Q: The target is a helix-turn-helix transcriptional regulator from Actinomycetes: MIDGSCQTFVSDCQVRAAAELINHAWDPVVLSALRLGPTRRKELLMRIAGVSDKVLTQALQRLQARGLVVKVSSTDQASGRAGVVYQLSMLGESFANGPLAQLAQWAADNQDELVGPSATS

The starting binder is a nanobody: QVQLVESGGGLVQPGGRLRLSCAASGFTFDISHIQWYRQSPGTERELVAAINLNYDYPDYGDSVKGRFTISRDNAKTTVYLEMNSLKPEDTATYYCSAVDNGILYWGRGTQVTVSS

The predicted pose of the binder on its target:
Amino acid sequence: MIDGSCQTFVSDCQVRAAAELINHAWDPVVLSALRLGPTRRKELLMRIAGVSDKVLTQALQRLQARGLVVKVSSTDQASGRAGVVYQLSMLGESFANGPLAQLAQWAADNQDELVGPSATS
Amino acid sequence: QVQLVESGGGLVQPGGRLRLSCAASGFTFDISHIQWYRQSPGTERELVAAINLNYDYPDYGDSVKGRFTISRDNAKTTVYLEMNSLKPEDTATYYCSAVDNGILYWGRGTQVTVSS
């Protein structure tokens, strides 16, 4: 019985730790959007279809707490405008461009089976 | 001092092609990405393409996917944006950008005009 604790098999604990990084539905979407590099919050809102301002804030907070996203104060040298950009940390880059990208590719390759058990879809 | 210099803009007919260059120098840390933005008068800047310099991994905005290609030279000093099948909607000033040590840098931009 393994209720909330790791078994003697190291891969079981590591699988759970990795899965926790994407436990909330919007978190992997935000990580994927940030693969394009440093991004202002307004740009994230425009790029991620369907995300609300509140949901994006919560996702960014969780991802920062996990050490996958960093919030960087920035000065736009051309305009002089101060602002904030979000970007992937080194760990966030490794995850988003590696296993997350592989998960997305697998899902794309199998999308017909994943859409539903319905014979019509 | 960080400098980003775009070149290669111009006037082309619909269906034409252009190659933009972004020459990057003066960074104090290894930058992770070079990004291309575009802006038409009266609109917000739109991210159109980016390349992750550590993984050599390109990605694109939906409006240009399949038509634009971002790449870099082997010396890692220049990033290119190959623009194919150009449309009047692609008319804009194109900027490259990067973040180095918390500062967001922009080039001065290069104009692309797609018109018959």

With residues numbered sequentially along each chain, where do the two meet?

A: The structures and every change in binding here are predictions, not measurements. The nanobody covers the target's R35, L36, G37 and P38, where a helix runs into a loop. Its CDR2 reaches target E93 and N97, its framework meets target K42, E43 and D76, and its CDR3 lies along target T75 and Q77.

Q: What does F29E/G102R do? Binder F29 has no steady target contact, and G102, in CDR3, only grazes target V72 through T75.

A: This mutant is predicted to bind more tightly and becomes the working design. R102 rests against target V70 and makes a backbone hydrogen bond with S73. Binder V99 and L104 gain packing on target V72 and P38, respectively, and binder E44 gains a salt bridge to target R40. A better seated CDR3 may explain the gain, though neither substitution is tested alone.

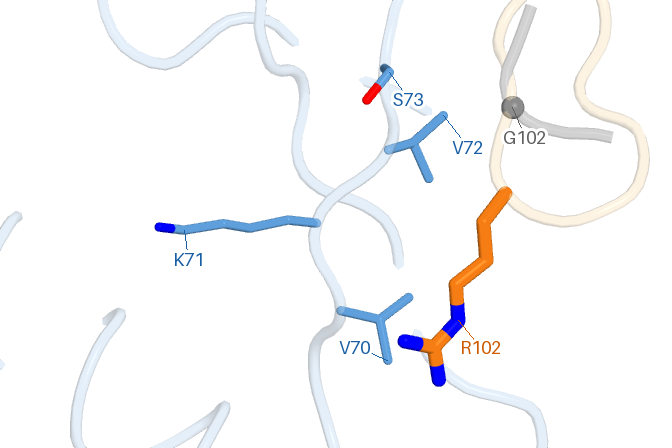
G102R is shown near target V70, K71, V72 and S73, with the old side chain gray, the new one orange and target residues blue. In every panel, a dashed line is a polar contact in that particular model; some don't hold up in repeat predictions, and the text doesn't count them.

Q: What about R102->N, replacing the arginine that touches target V70 and S73?

A: Predicted binding is weaker, so R102 stays. Asparagine keeps the backbone bond to S73 but loses V70, probably because it is too short to offer the same packing surface.

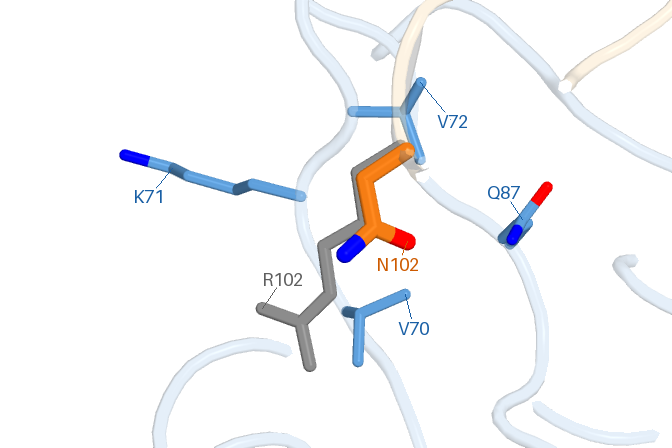
R102->N is shown with target V70, K71, V72 and Q87.

Q: Binder L104, in CDR3, sits against target P38, S74 and V85 and pairs its backbone with S73. How does L104->D fare?

A: It is predicted to bind far worse, and no reliable pose emerges. The likely cost is putting a charge, which prefers water, against nonpolar proline and valine.

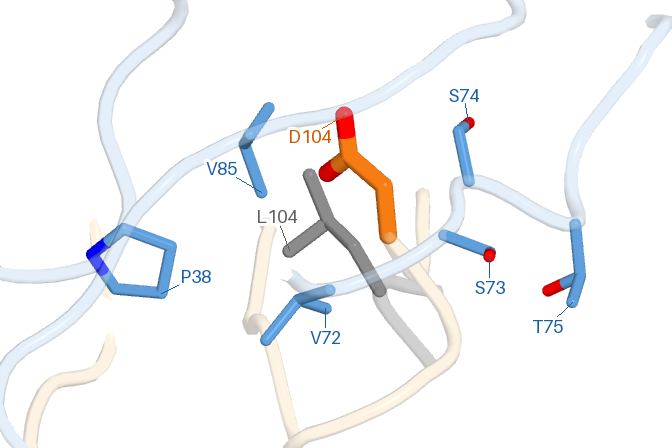
L104->D is overlaid on the earlier pose with target P38, V72, S73, S74, T75 and V85.

Q: Next door, binder Y105 has no lasting target contact in the working design. What happens with Y105->L?

A: The mutant is predicted to bind about as well, and Y105 is retained. Leucine makes no steady contact either, which may explain the indifference. The bridge from binder E44 to target R40 disappears at no evident cost.

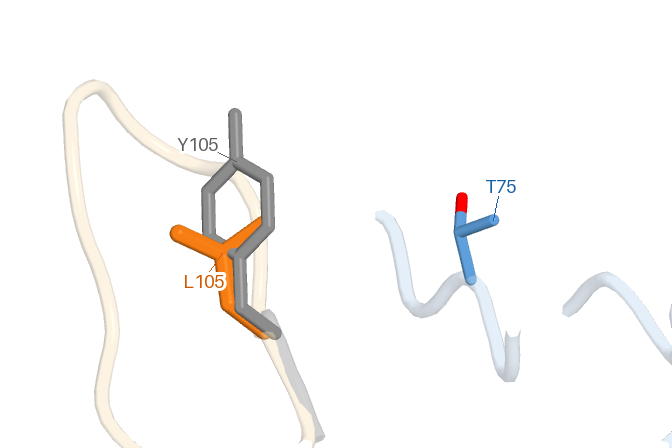
Y105->L is shown beside target T75.

Q: And L104->V/Y105->F, changing both the leucine on target P38, S74 and V85 and its unengaged neighbor?

A: That pair is predicted to bind more weakly and is dropped. The pose shifts: V104 makes backbone bonds with target T75 and Q77, and F105 leans on Q77. Binder D59 gains a salt bridge to target R35, but contacts with target E93, R40 and N97 are lost. Valine may be too short to hold leucine's place, although F105 could contribute too.

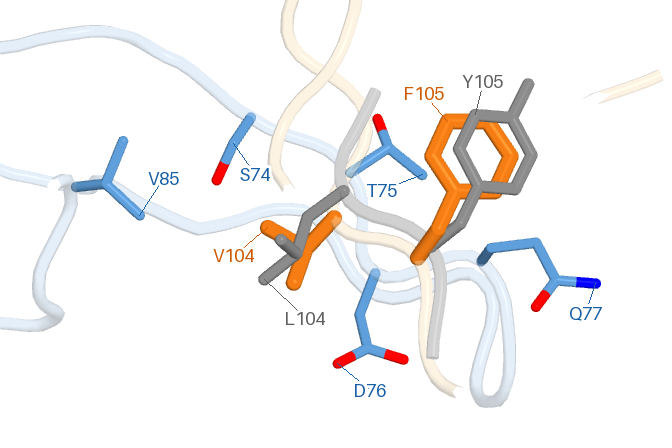
L104->V/Y105->F is shown with target S74, T75, D76, Q77 and V85, the old binder overlaid on the new pose.

Q: Binder N52, in CDR2, hydrogen-bonds to target E93, while V99, in CDR3, touches target P38 and V72. What comes of N52->R/V99->I?

A: It is predicted to bind far more weakly, with no dependable pose to inspect. Arginine might seem a natural partner for E93, but both replacements are larger, and either could crowd the interface.

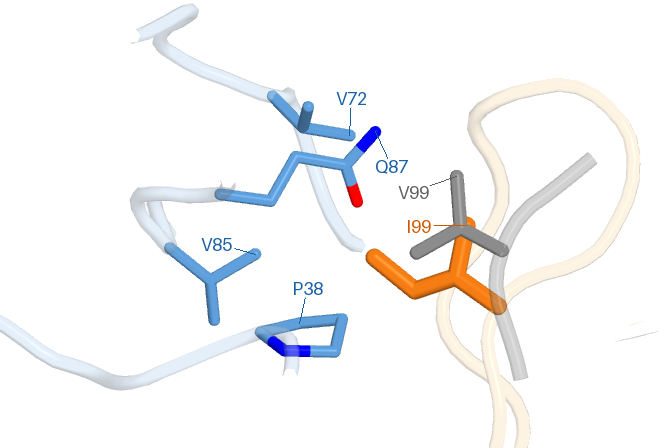
V99->I is shown with target P38, V72, V85 and Q87.

Q: How about D30->P/H33->N/N101->M? Of these, only binder H33, in CDR1, steadily engages the target, touching G37 and hydrogen-bonding to E93 and the backbone of R35.

A: This one is predicted to bind better, and all three substitutions enter the working design. N33 keeps G37 and E93 but gives up the R35 bond, while P30 and M101 make no steady contact. The contacts don't explain the gain, and no single substitution can take the credit.

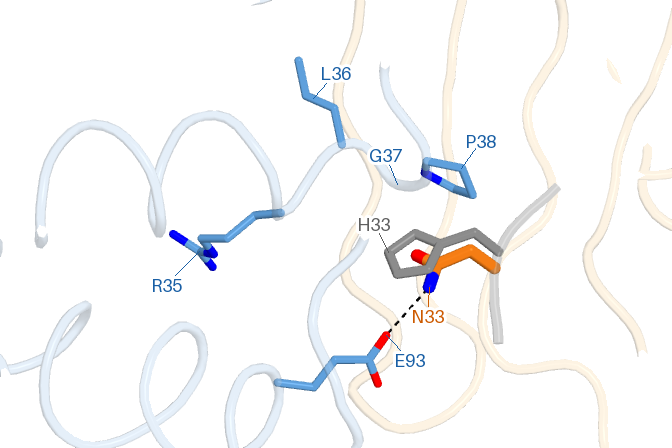
H33->N is shown with target R35, L36, G37, P38 and E93.

Q: Binder P58, in CDR2, has no stable contact with the target. What does P58->T do?

A: The mutant is predicted to bind more tightly, so T58 is carried forward. It has no stable contact either, and binder R45 loses its salt bridge to target D76. Removing proline might let the backbone settle differently, but the contacts offer no explanation.

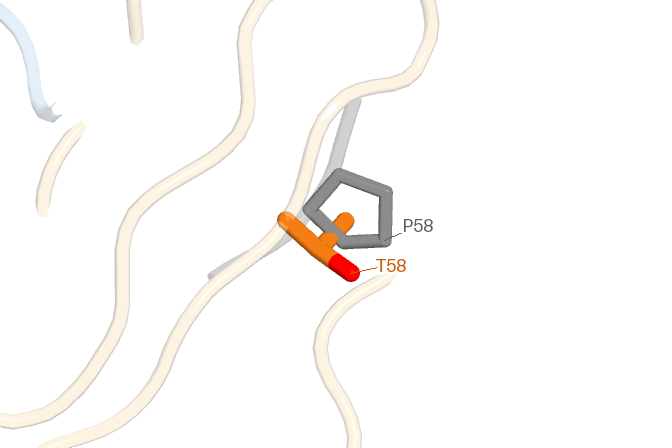
P58->T is shown with no target residue near enough to draw.

Q: Binder S32 grazes target E93, N33 now touches target G37 and P38 and bonds to E93, and Y55 lies against target E93 and N97. What about S32->Y/N33->Q/Y55->Q?

A: Far weaker binding is predicted, without a trustworthy pose. Three residues around E93 change at once, so added bulk in CDR1 and loss of the Y55 ring are both plausible causes.

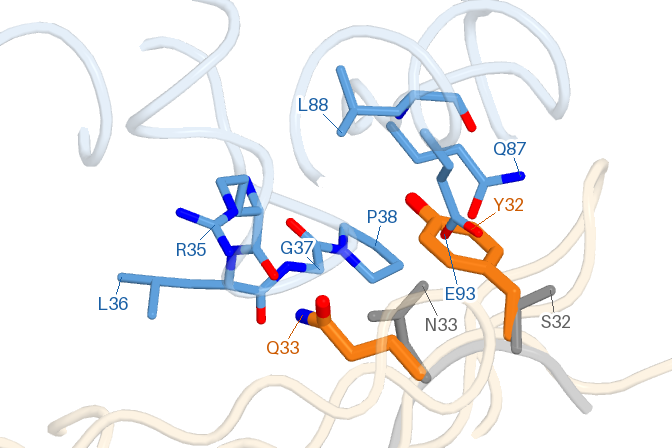
S32->Y/N33->Q is overlaid on the earlier pose with target R35, L36, G37, P38, Q87, L88 and E93.

Q: What of S32->D/R102->L, changing the serine near target E93 and the arginine on target V70?

A: It is predicted to bind worse. D32 puts a negative charge close to E93, and L102 keeps the backbone bond to target S73 but loses V70. Repulsion and lost packing probably outweigh the restored bridge from binder R45 to target D76.

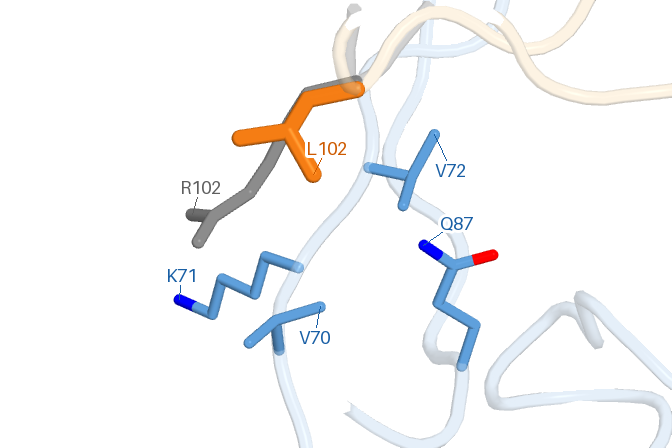
R102->L is shown with target V70, K71, V72 and Q87.

Q: Back at the leucine that meets target P38, S74 and V85, what does L104->K give?

A: A mutant predicted to bind far more weakly. The pose moves, and K104 trades that packing for backbone bonds with target T75 and Q77. New contacts form at target R35 and L36, but binder N33 loses its bond to target E93, and binder Q35 its bond to target P38. This largely nonpolar patch seems to reject either charge.

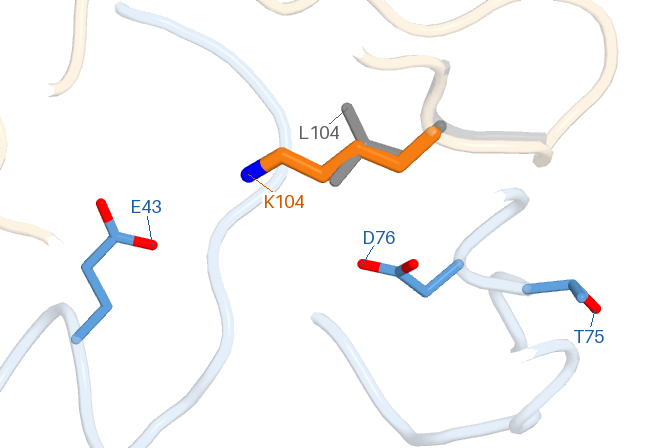
L104->K is shown with target E43, T75 and D76, the old binder overlaid on the new pose.

Q: And N33->R/R102->L? The asparagine contacts target G37, P38 and E93, and the arginine target V70 and S73.

A: The pair is predicted to bind far worse. R33 forms a salt bridge with target E93 and a hydrogen bond with Q87, but leaves G37 and P38, while L102 again misses V70. The new polar contacts apparently cannot make up for lost packing.

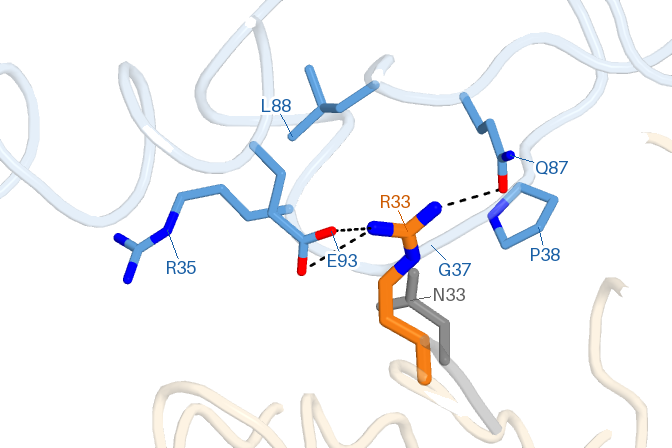
N33->R is shown with target R35, G37, P38, Q87, L88 and E93.

Q: N33->L/L104->N swaps the residue on target G37, P38 and E93 with the one on P38, S74 and V85. What is the result?

A: It is predicted to bind much more weakly, and its placement is uncertain. Leucine's side chain cannot hydrogen-bond to E93, and asparagine is a polar replacement at a greasy patch, so either could be responsible.

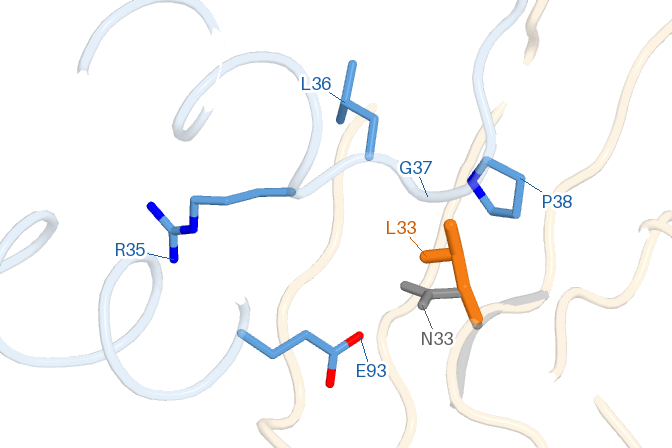
N33->L is overlaid on the earlier pose with target R35, L36, G37, P38 and E93.

Q: How does S32->Y/N33->Y do, given that the serine skims target E93 and the asparagine holds G37, P38 and E93?

A: This mutant is predicted to bind worse. Yet Y33 keeps the E93 bond and spreads over target L36, G37, P38 and E93, while Y32 only brushes target M90 and E93. Target L36 gains binder Y57 but loses binder L47. The rings may displace their neighbors, though the contacts give no clear answer.

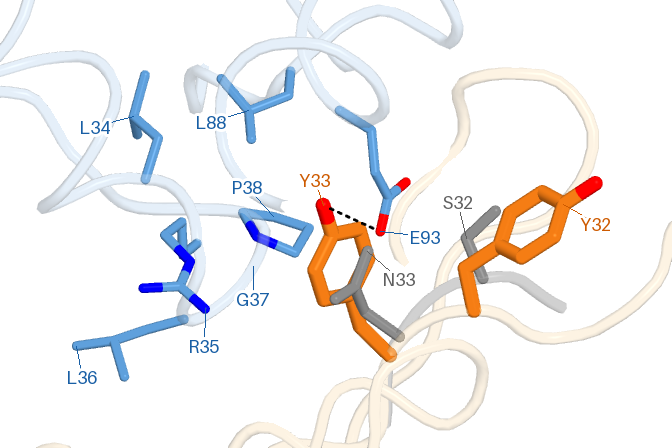
S32->Y/N33->Y is shown with target L34, R35, L36, G37, P38, L88 and E93.

Q: What about L104->P, where leucine packs against target P38, S74 and V85 and bonds to the S73 backbone?

A: Binding is predicted to be far worse, and no convincing pose is found. Proline lacks a backbone NH and leucine's reach, so it probably disrupts both strand pairing and packing.

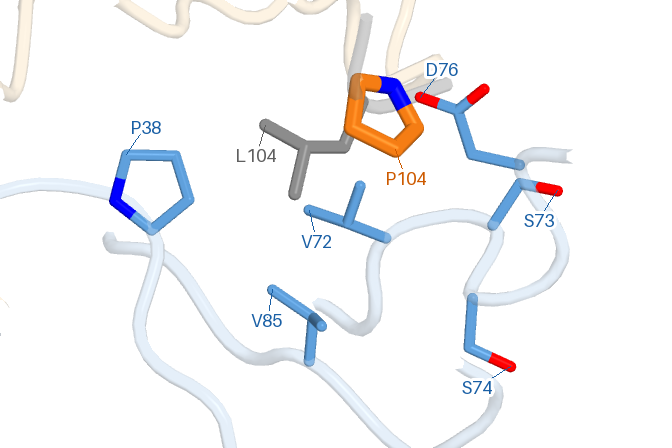
L104->P is overlaid on the earlier pose with target P38, V72, S73, S74, D76 and V85.

Q: Binder S32 skims target E93, V99 meets target P38 and V72, and R102 meets target V70 and S73. What does S32->P/V99->T/R102->F do?

A: It is predicted to bind more weakly. P32 and F102 keep their predecessors' contacts, while T99 keeps V72, loses P38 and hydrogen-bonds to target Q87. Losing nonpolar contact with P38 is a plausible cost, but the three effects cannot be separated.

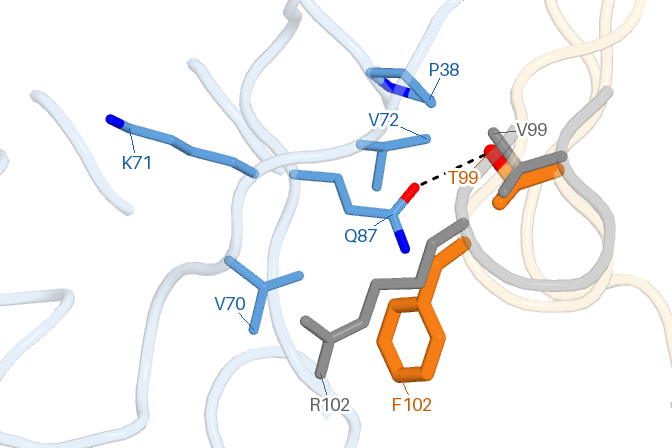
V99->T/R102->F is shown with target P38, V70, K71, V72 and Q87.

Q: And Y55->G, at the CDR2 tyrosine lying against target E93 and N97?

A: The mutant is predicted to bind far more weakly. Glycine makes no steady contact, and binder N33 and N52 both lose their hydrogen bonds to E93. This suggests that the ring also holds E93 where its partners can reach it.

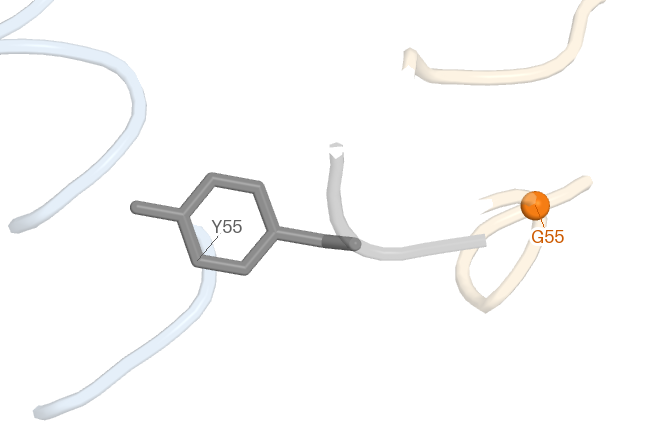
Y55->G is shown with the old binder overlaid on the new pose and no target residue near enough to draw.

Q: Which design comes out best overall?

A: The working design carrying F29->E/D30->P/H33->N/P58->T/N101->M/G102->R. It is predicted to bind far better than the start, and its interface is modelled with confidence.

Its sequence is: QVQLVESGGGLVQPGGRLRLSCAASGFTEPISNIQWYRQSPGTERELVAAINLNYDYTDYGDSVKGRFTISRDNAKTTVYLEMNSLKPEDTATYYCSAVDMRILYWGRGTQVTVSS

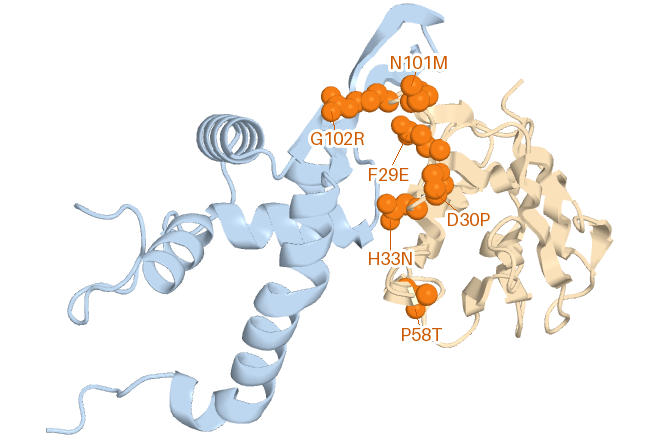
The final complex is shown with the target pale blue, the binder pale orange and side chains that differ from the start as orange spheres.

Q: So what does this target want from a binder?

A: The predictions favor a CDR3 that pairs with the backbone of target S73 and packs around it. Leucine at binder position 104 suits target P38 and V85, and arginine at 102 reaches target V70. In CDR2, they favor Y55 against target E93 and N97, with binder N33 and N52 hydrogen-bonding to E93. A compact polar residue at 33 and valine at 99 appear suitable, though those positions and 52 change only in combinations.

Binder Q35, Y37, E44 and L47 supply framework contacts but are never varied. Threonine is favored over proline at 58 without any steady target contact.

The predictions argue against charge or proline at 104, stripping the side chain from 55, and shortening 102 to asparagine. Less directly, they discourage bulky residues at 32, 33 and 52, and a negative charge beside target E93.